Substitutions in a minibinder against a bacterial methylated-DNA--protein-cysteine methyltransferase

The target is a bacterial methylated-DNA--protein-cysteine methyltransferase, a DNA repair protein that moves alkyl groups from damaged guanine onto one of its own cysteines.

Target sequence: MTYYKMIYHSPLGPLSLVADESGLRGAWFVGQKYFENGLSGQVIEASNPFLEQTAQLLDAYFASQDVDFSSLTLADAGTDFQKRVWSYLSQIPKGKTVTYGRIARDLDIASAQAVGGAVGRNPFSIIIPCHRVLGSQGQMTGYAGGLDKKLWLLNHEAAKIDRKK

Starting minibinder, 83 residues: QEPPVPAEARASHRRLRRAYLQRMQELRAELRESGGDMGEVDEIFREFKALHDRLERTDEETLADFRRVVELFQRFMAAYQAQ

Co-folded model of the target and the binder:
């Protein structure tokens, strides 16, 4: 598999954007947990149309414009279980949060811990908004890029963090 | 304290700073048209504009400069959303 990679320099530091010929394969903060996990092939440091589209949407996102990330074509990634969880995350609106337990109940998954594992392995930082998931009492728990980035993203989106004050 | 912005990041930071400037001007125009209180947003904008103008004249942007650019935009958005 051939991958194309560029670095997007965000207000939160460098973000590795990776695409194949079918779509965007990942967006990872450099240094995050599970960085570029699951890539198995040659990586070429060159742009492609999916990377350029992603960078344009991220520019708009960071400039507080309305952005529809569902316009991106995402390459196939992850297990069926992970994809169920990530599909749920993609529907959480900007300015809203949900708990791991709520996700588990809505998807009829017995273990909120299993949900947390899938959420943490999300390969599409920002684009699939795993930063919008909180612990059962609203606490800031778990984010592959670190809790400071999670807080920054939530504040940027003007999300309420009801139970962490 | 004042490490330079890496060369590979300079164009991206400049592009984002310019997007911030345009967004602030759009939102100031909307607030003015609605009769909103311009005091705090205009104060923050003046500070942002001064920094932006200085950075447009130089290639010597530091990481601290860029952090200030982002901070001012965040303060602007908070003030705008609070009315």
């Amino acid at each position: 598999m051939t991958y194309y990679k560029m670095i997007y320099h965000s207000p939160l530091g460098p973000l590795s954007l990776v695409a194949d010929e079918s779509g965007l394969r990942g967006a990872w903060f450099v240094g995050q947990k599970y960085f570029e996990n699951g890539l198995s092939g040659q990586v070429i440091e060159a742009s492609n149309p999916f990377l350029e589209q992603t960078a344009q949407l991220l520019d708009a996102y960071f400039a507080s414009q309305d952005v529809d990330f569902s316009s991106l074509t995402l390459a196939d990634a992850g297990t069926d279980f992970q994809k169920r969880v990530w599909s749920y995350l993609s529907q959480i609106p900007k300015g809203k949060t949900v708990t791991y337990g709520r996700i588990a109940r809505d998807l009829d998954i017995a273990s909120a811990q299993a949900v947390g594992g899938a959420v943490g392995r999300n390969p599409f930082s920002i684009i699939i908004p795993c930063h919008r998931v909180l612990g059962s009492q609203g606490q800031m728990t778990g984010y592959a890029g670190g809790l400071d980035k999670k807080l920054w993203l939530l504040n940027h989106e003007a999300a309420k963090i009801d139970r962490k004050k | 304290q004042e490490p330079p912005v890496p060369a590979e990041a300079r164009a991206s930071h400049r592009r984002l700073r310019r997007a911030y400037l345009q967004r602030m001007q759009e939102l100031r125009a909307e607030l003015r048209e609605s009769g909103g209180d311009m005091g705090e947003v205009d104060e923050i904008f003046r500070e942002f504009k001064a920094l932006h103008d200085r950075l447009e004249r130089t290639d010597e942007e530091t990481l601290a400069d860029f952090r200030r650019v982002v901070e001012l935009f965040q303060r602007f958005m908070a003030a705008y959303q609070a009315q």

The site on the target takes in a strand and loop (I7 to P11), a helix and the loop after it (A55 to Q65), and a stretch near the C-terminus (W152 to A158). The binder meets it with helices 1 and 3. All structures and outcomes here come from computer models, and none has been checked in the lab. Each trial is made on, and compared with, the working design, meaning the best variant so far.

1. Q74->E changes a glutamine in binder helix 3 that rests against target W152. The variant far outperforms the starting design in silico. E74 keeps the W152 contact, and also packs against and hydrogen-bonds to target H156, while binder L16 picks up target D59. A carboxylate is a good acceptor for a histidine NH, which probably explains the gain. E74 is carried forward.

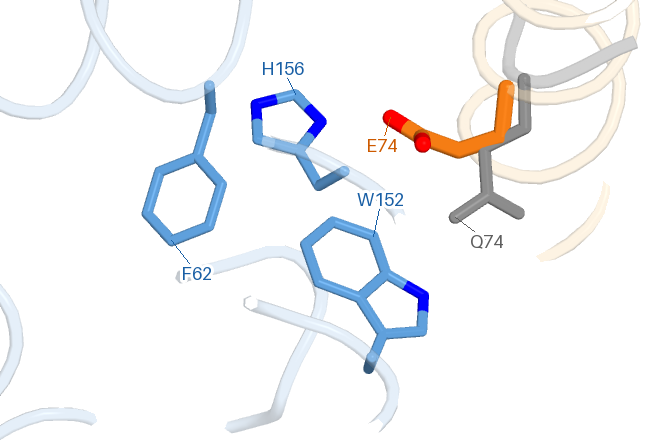
Q74->E with target F62, W152 and H156; the old side chain is gray, the new one orange and the target residues blue. The close-ups each come from a single predicted structure, whose polar contacts are dashed; the text goes by what most predictions agree on, which may be fewer bonds.

2. L16->M replaces a helix 1 leucine that sits against target P11, D59 and F62. This scores far below the working design, and the binder can no longer be placed reliably. Both residues are hydrophobic, so the likely difference is shape: branched leucine may fit where the longer, more flexible methionine does not.

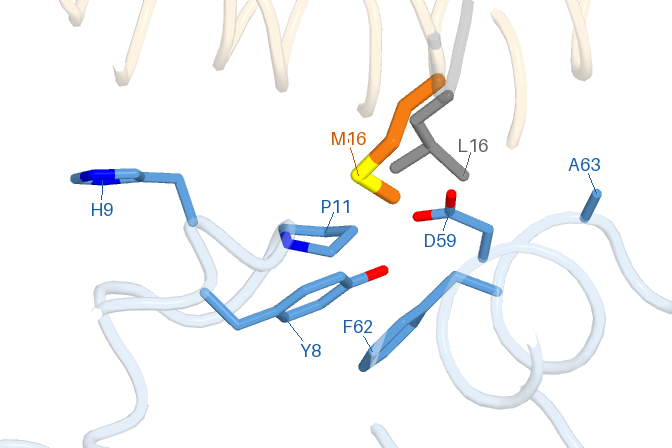
L16->M with target Y8, H9, P11, D59, F62 and A63.

3. E8->S alters a helix 1 glutamate that only grazes target H9. The substitution is predicted to destabilize the complex considerably. Serine grazes H9 in the same way, and binder L16 loses its contact with target F62. These small shifts don't explain so large a drop, although serine's low helix propensity might contribute.

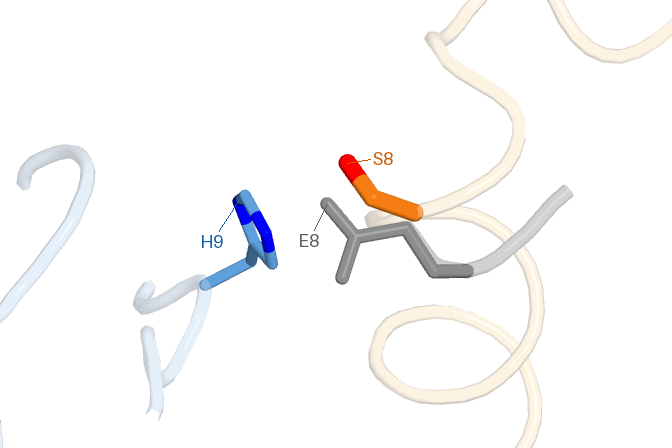
E8->S beside target H9.

4. L16->G removes the helix 1 side chain that meets target P11, D59 and F62. In silico it underperforms by a wide margin, with no dependable binding mode. Glycine presumably leaves a gap and loosens the helix. Taken with the methionine result, this suggests the position needs both the bulk and the shape of leucine.

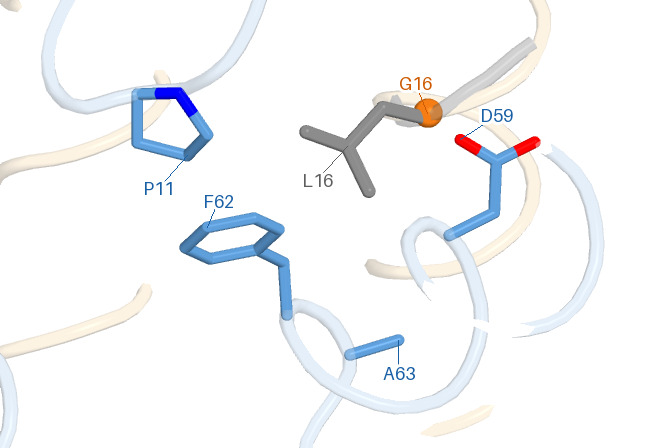
L16->G overlaid on the earlier pose, with target P11, D59, F62 and A63.

5. F66->W enlarges the helix 3 aromatic ring that lies against target P11. The result is far below the working design, and the model settles on no clear arrangement of the complex. Aromatic rings generally pack well on proline, but there may be too little room here for an indole.

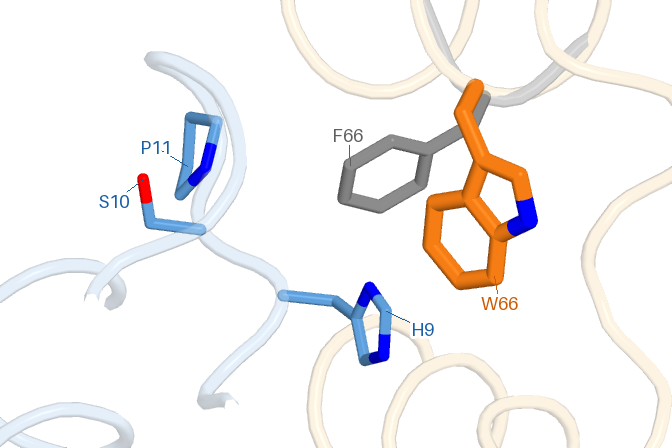
F66->W overlaid on the earlier pose, with target H9, S10 and P11.

6. Q83->W changes the binder's last residue, a loop glutamine in marginal contact with target R163. It underperforms heavily in silico. The tryptophan does pack against R163, often a favorable pairing, so the contacts don't account for the loss. An added contact does not guarantee a better design.

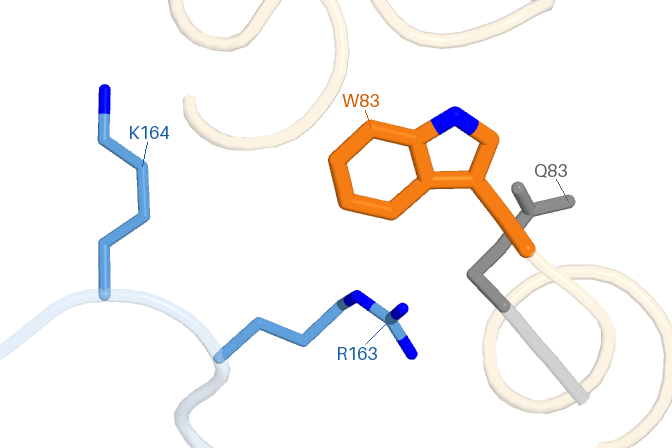
Q83->W with target R163 and K164.

7. S12->N and Q22->A come together in helix 1, where S12 touches target H9 and Q22 has no lasting contact with the target. The pair scores above the working design. N12 packs against target Y8 and H9 and hydrogen-bonds to the H9 backbone. A22 stays out of the interface, and binder L16 loses target P11 and F62. The longer amide plausibly reaches a strand backbone that serine cannot, though this trial alone can't separate the two substitutions. Both are carried forward.

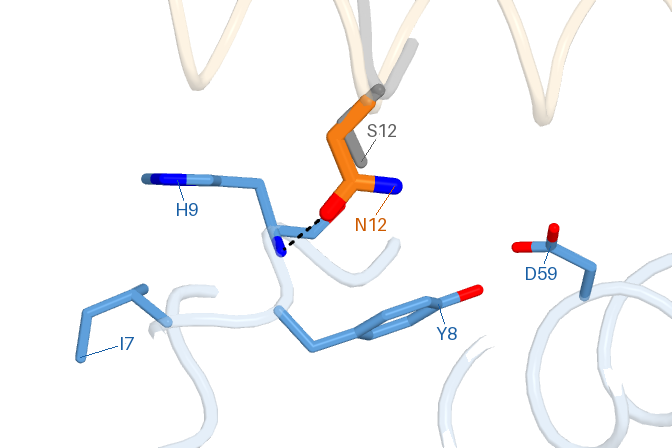
S12->N with target I7, Y8, H9 and D59.

8. N12->S puts serine back in place of the asparagine that contacts target Y8 and the H9 backbone, leaving binder A22 as it is. The reversion underperforms in silico. The Y8 contact and the hydrogen bond disappear, while binder L16 regains target P11 and F62. This isolates position 12 and shows that asparagine itself helps in the model, probably through its hold on the strand. N12 stays.

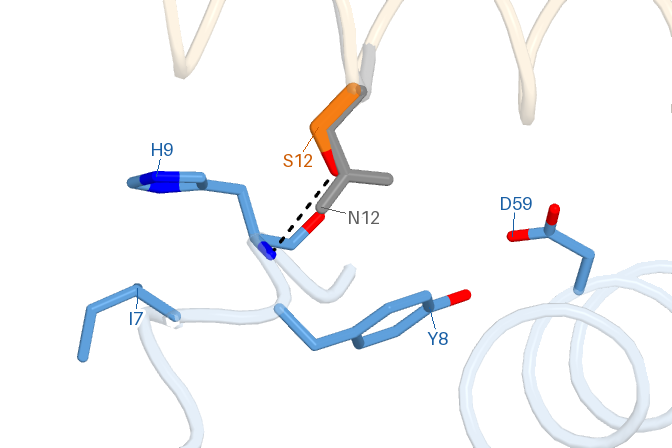
N12->S with target I7, Y8, H9 and D59.

9. R23->K swaps a helix 1 arginine that hydrogen-bonds to the backbone of target S64. The variant scores about level with the working design. Lysine makes the same bond and also packs against S64, suggesting that either long, positively charged donor can serve this loop. The working design keeps R23.

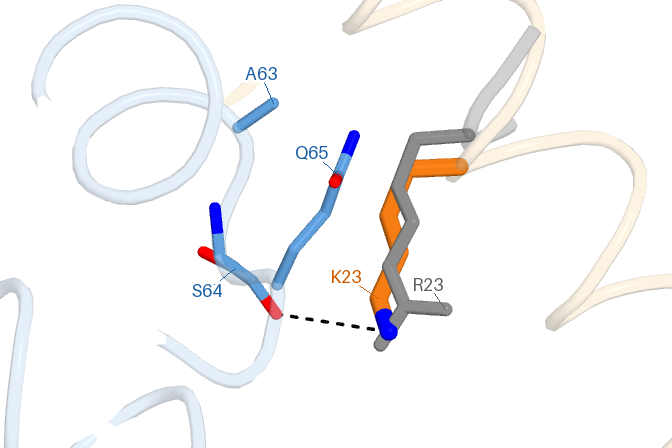
R23->K with target A63, S64 and Q65.

10. Y20->Q replaces a helix 1 tyrosine that leans on target A63. This substitution is predicted to stabilize the complex. Glutamine holds the A63 contact, and binder L16 again meets target P11 and F62, now with N12 present. A slimmer side chain may let helix 1 seat more comfortably against the end of the target helix. Q20 joins the working design.

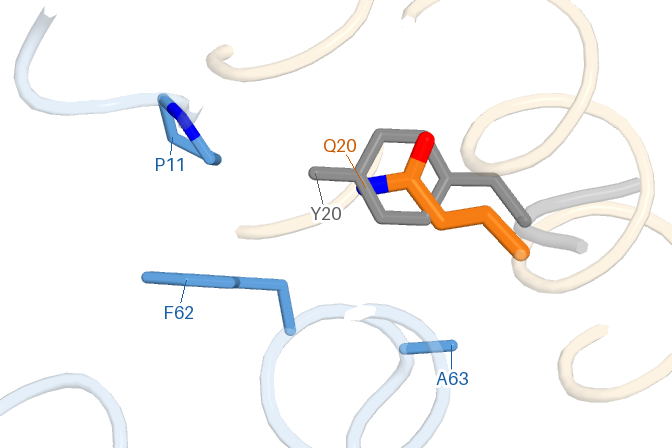
Y20->Q with target P11, F62 and A63.

11. R15->M and M77->N alter both contact helices. R15 in helix 1 forms a salt bridge with target D59, and M77 in helix 3 rests on target S64. Together they score far below the working design, and no trustworthy pose emerges. Methionine can't pair with the aspartate's charge, and asparagine offers less surface for packing, so either or both could be responsible.

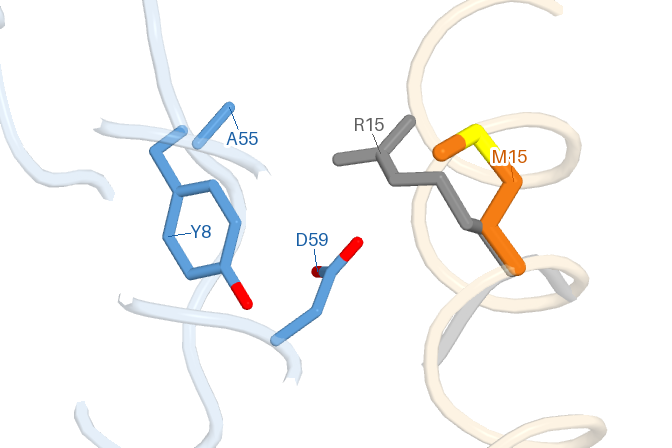
R15->M overlaid on the earlier pose, with target Y8, A55 and D59.

12. V70->W puts a large ring in place of the helix 3 valine that touches target P11. A strong destabilization is predicted. W70 reaches target P11, F62 and W152, but binder L16 loses P11, and binder E74 leaves target H156 and hydrogen-bonds to W152 instead. The indole seems to win its own contacts by crowding out more useful ones.

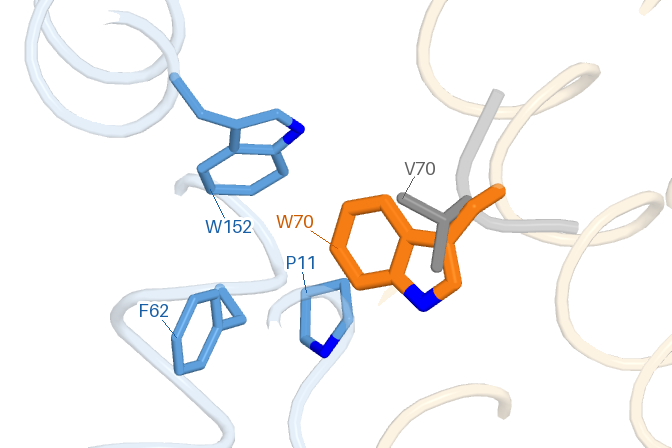
V70->W with target P11, F62 and W152.

13. R23->F substitutes an aromatic ring for the arginine bonded to the target S64 backbone. It greatly underperforms the working design in silico, and the binder's placement becomes uncertain. Unlike lysine, phenylalanine has neither a charge nor a side-chain donor, which is the likely problem.

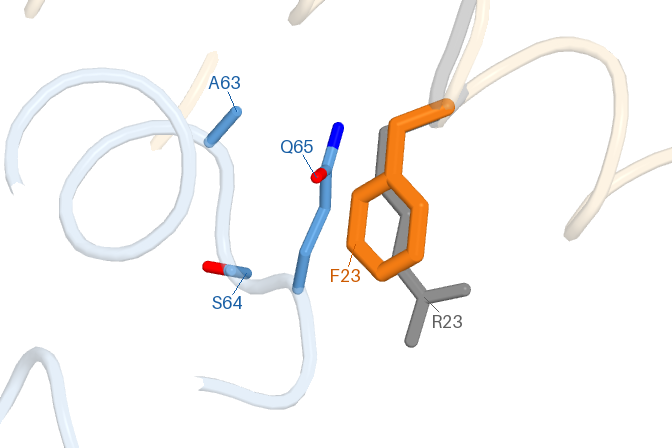
R23->F overlaid on the earlier pose, with target A63, S64 and Q65.

14. R15->V and A19->Y lie a turn apart in helix 1. R15 pairs with target D59, while A19 just brushes target A63 and Q65. The double substitution scores far lower and yields no reliable complex. Valine removes the salt bridge and suits helices poorly, and tyrosine may not fit the space alanine occupies, but their effects can't be separated.

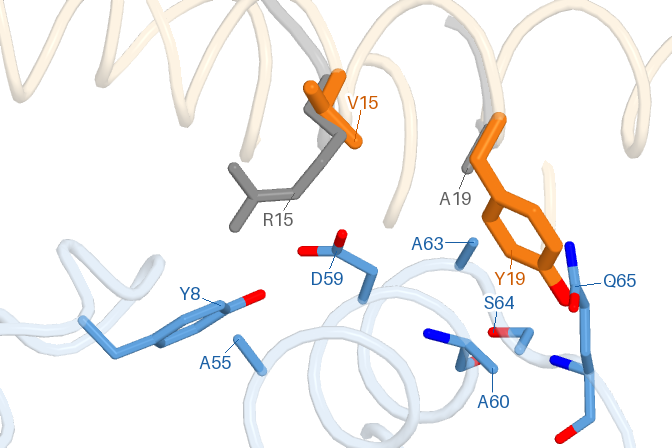
R15->V and A19->Y overlaid on the earlier pose, with target residues including D59, A63 and Q65.

15. N12->S is combined with Q81->N. N12 engages target Y8 and H9, and Q81 in helix 3 is just within reach of target A158. This variant scores below the working design. S12 keeps only the packing against H9, and N81 has no persistent target contact. The result agrees with trial 8, so losing N12 may be explanation enough, though a contribution from position 81 isn't excluded.

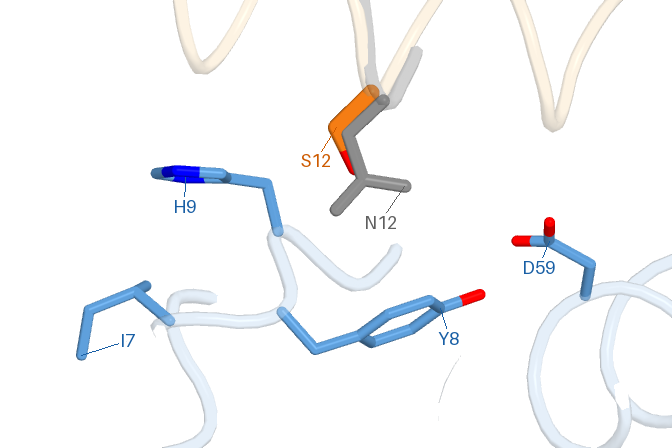
N12->S beside target I7, Y8, H9 and D59.

16. E74->Y and M77->N both fall in helix 3, where E74 contacts target W152 and H156, and M77 contacts target S64. The pair is predicted to destabilize the complex severely, and the binder is modelled in a different pose. Y74 lies against target G95, T97, M140, L154 and A158 and hydrogen-bonds to the L154 backbone. N77 bonds to the backbone of target G95 and touches I161. These contacts probably reflect a binder that has lost its original footing, and neither substitution can be blamed alone.

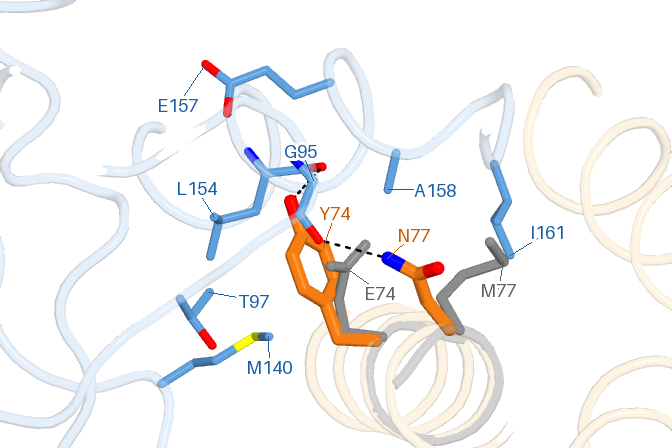
E74->Y and M77->N, with the old binder overlaid on the new pose, near target G95, T97, M140, L154, A158 and I161.

17. R15->Q exchanges the arginine paired with target D59 for a neutral polar residue. It falls far below the working design in silico, with no well-defined pose. Position 15 changes alone here, and since glutamine can still form hydrogen bonds, arginine's charge and reach appear to be what matter. Losing R15 could therefore account for trials 11 and 14 too, though that doesn't clear their other substitutions.

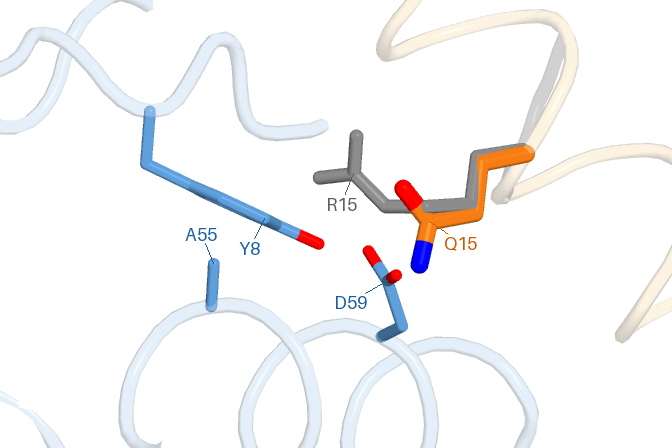
R15->Q overlaid on the earlier pose, with target Y8, A55 and D59.

18. R23->M places a long, uncharged side chain where arginine bonds to the target S64 backbone. The variant underperforms sharply in silico and can't be positioned with confidence. With lysine tolerated and both phenylalanine and methionine disfavored, length alone seems insufficient, and the position probably needs a positively charged donor.

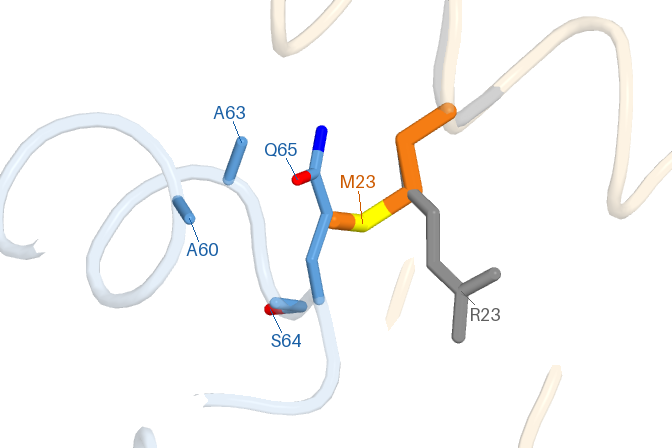
R23->M overlaid on the earlier pose, with target A60, A63, S64 and Q65.

The best design overall is the one from trial 10, carrying S12->N, Y20->Q, Q22->A and Q74->E. It scores far above the starting design, and its interface is predicted with confidence.

Final sequence: QEPPVPAEARANHRRLRRAQLARMQELRAELRESGGDMGEVDEIFREFKALHDRLERTDEETLADFRRVVELFERFMAAYQAQ

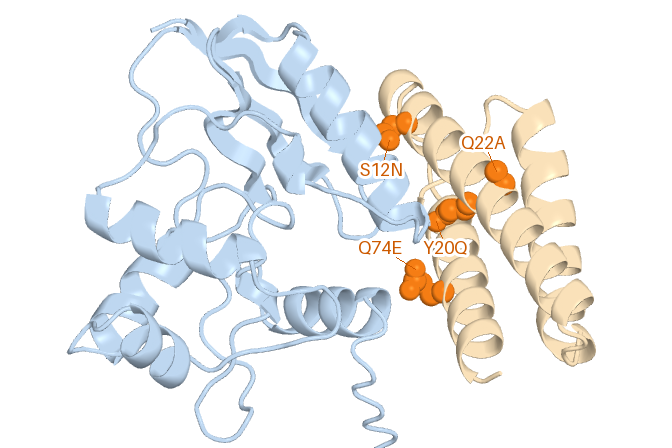
The final complex, with the target in pale blue, the binder in pale orange and the side chains that differ from the start as orange spheres.

For this target, the predictions favor a closely fitted hydrophobic center with specific polar contacts around it. In the center, binder L16, F66 and V70 gather on target P11, with L16 also meeting D59 and F62. Binder A9 rests on target H9, F73 on A63 and S64, and M77 on S64, though none of these three is varied alone.

Around that center, the models prefer glutamate at binder position 74 for target H156, asparagine at 12 for the H9 backbone, arginine at 15 for D59, and arginine or lysine at 23 for the S64 backbone. At position 20, glutamine is favored over tyrosine against target A63.

The predictions argue against uncharged replacements at binder positions 15 and 23, methionine or glycine at 16, and tryptophan at 66 or 70. Even the fringe calls for care, since serine at 8 and tryptophan at 83 both score far lower for reasons the contacts leave unexplained.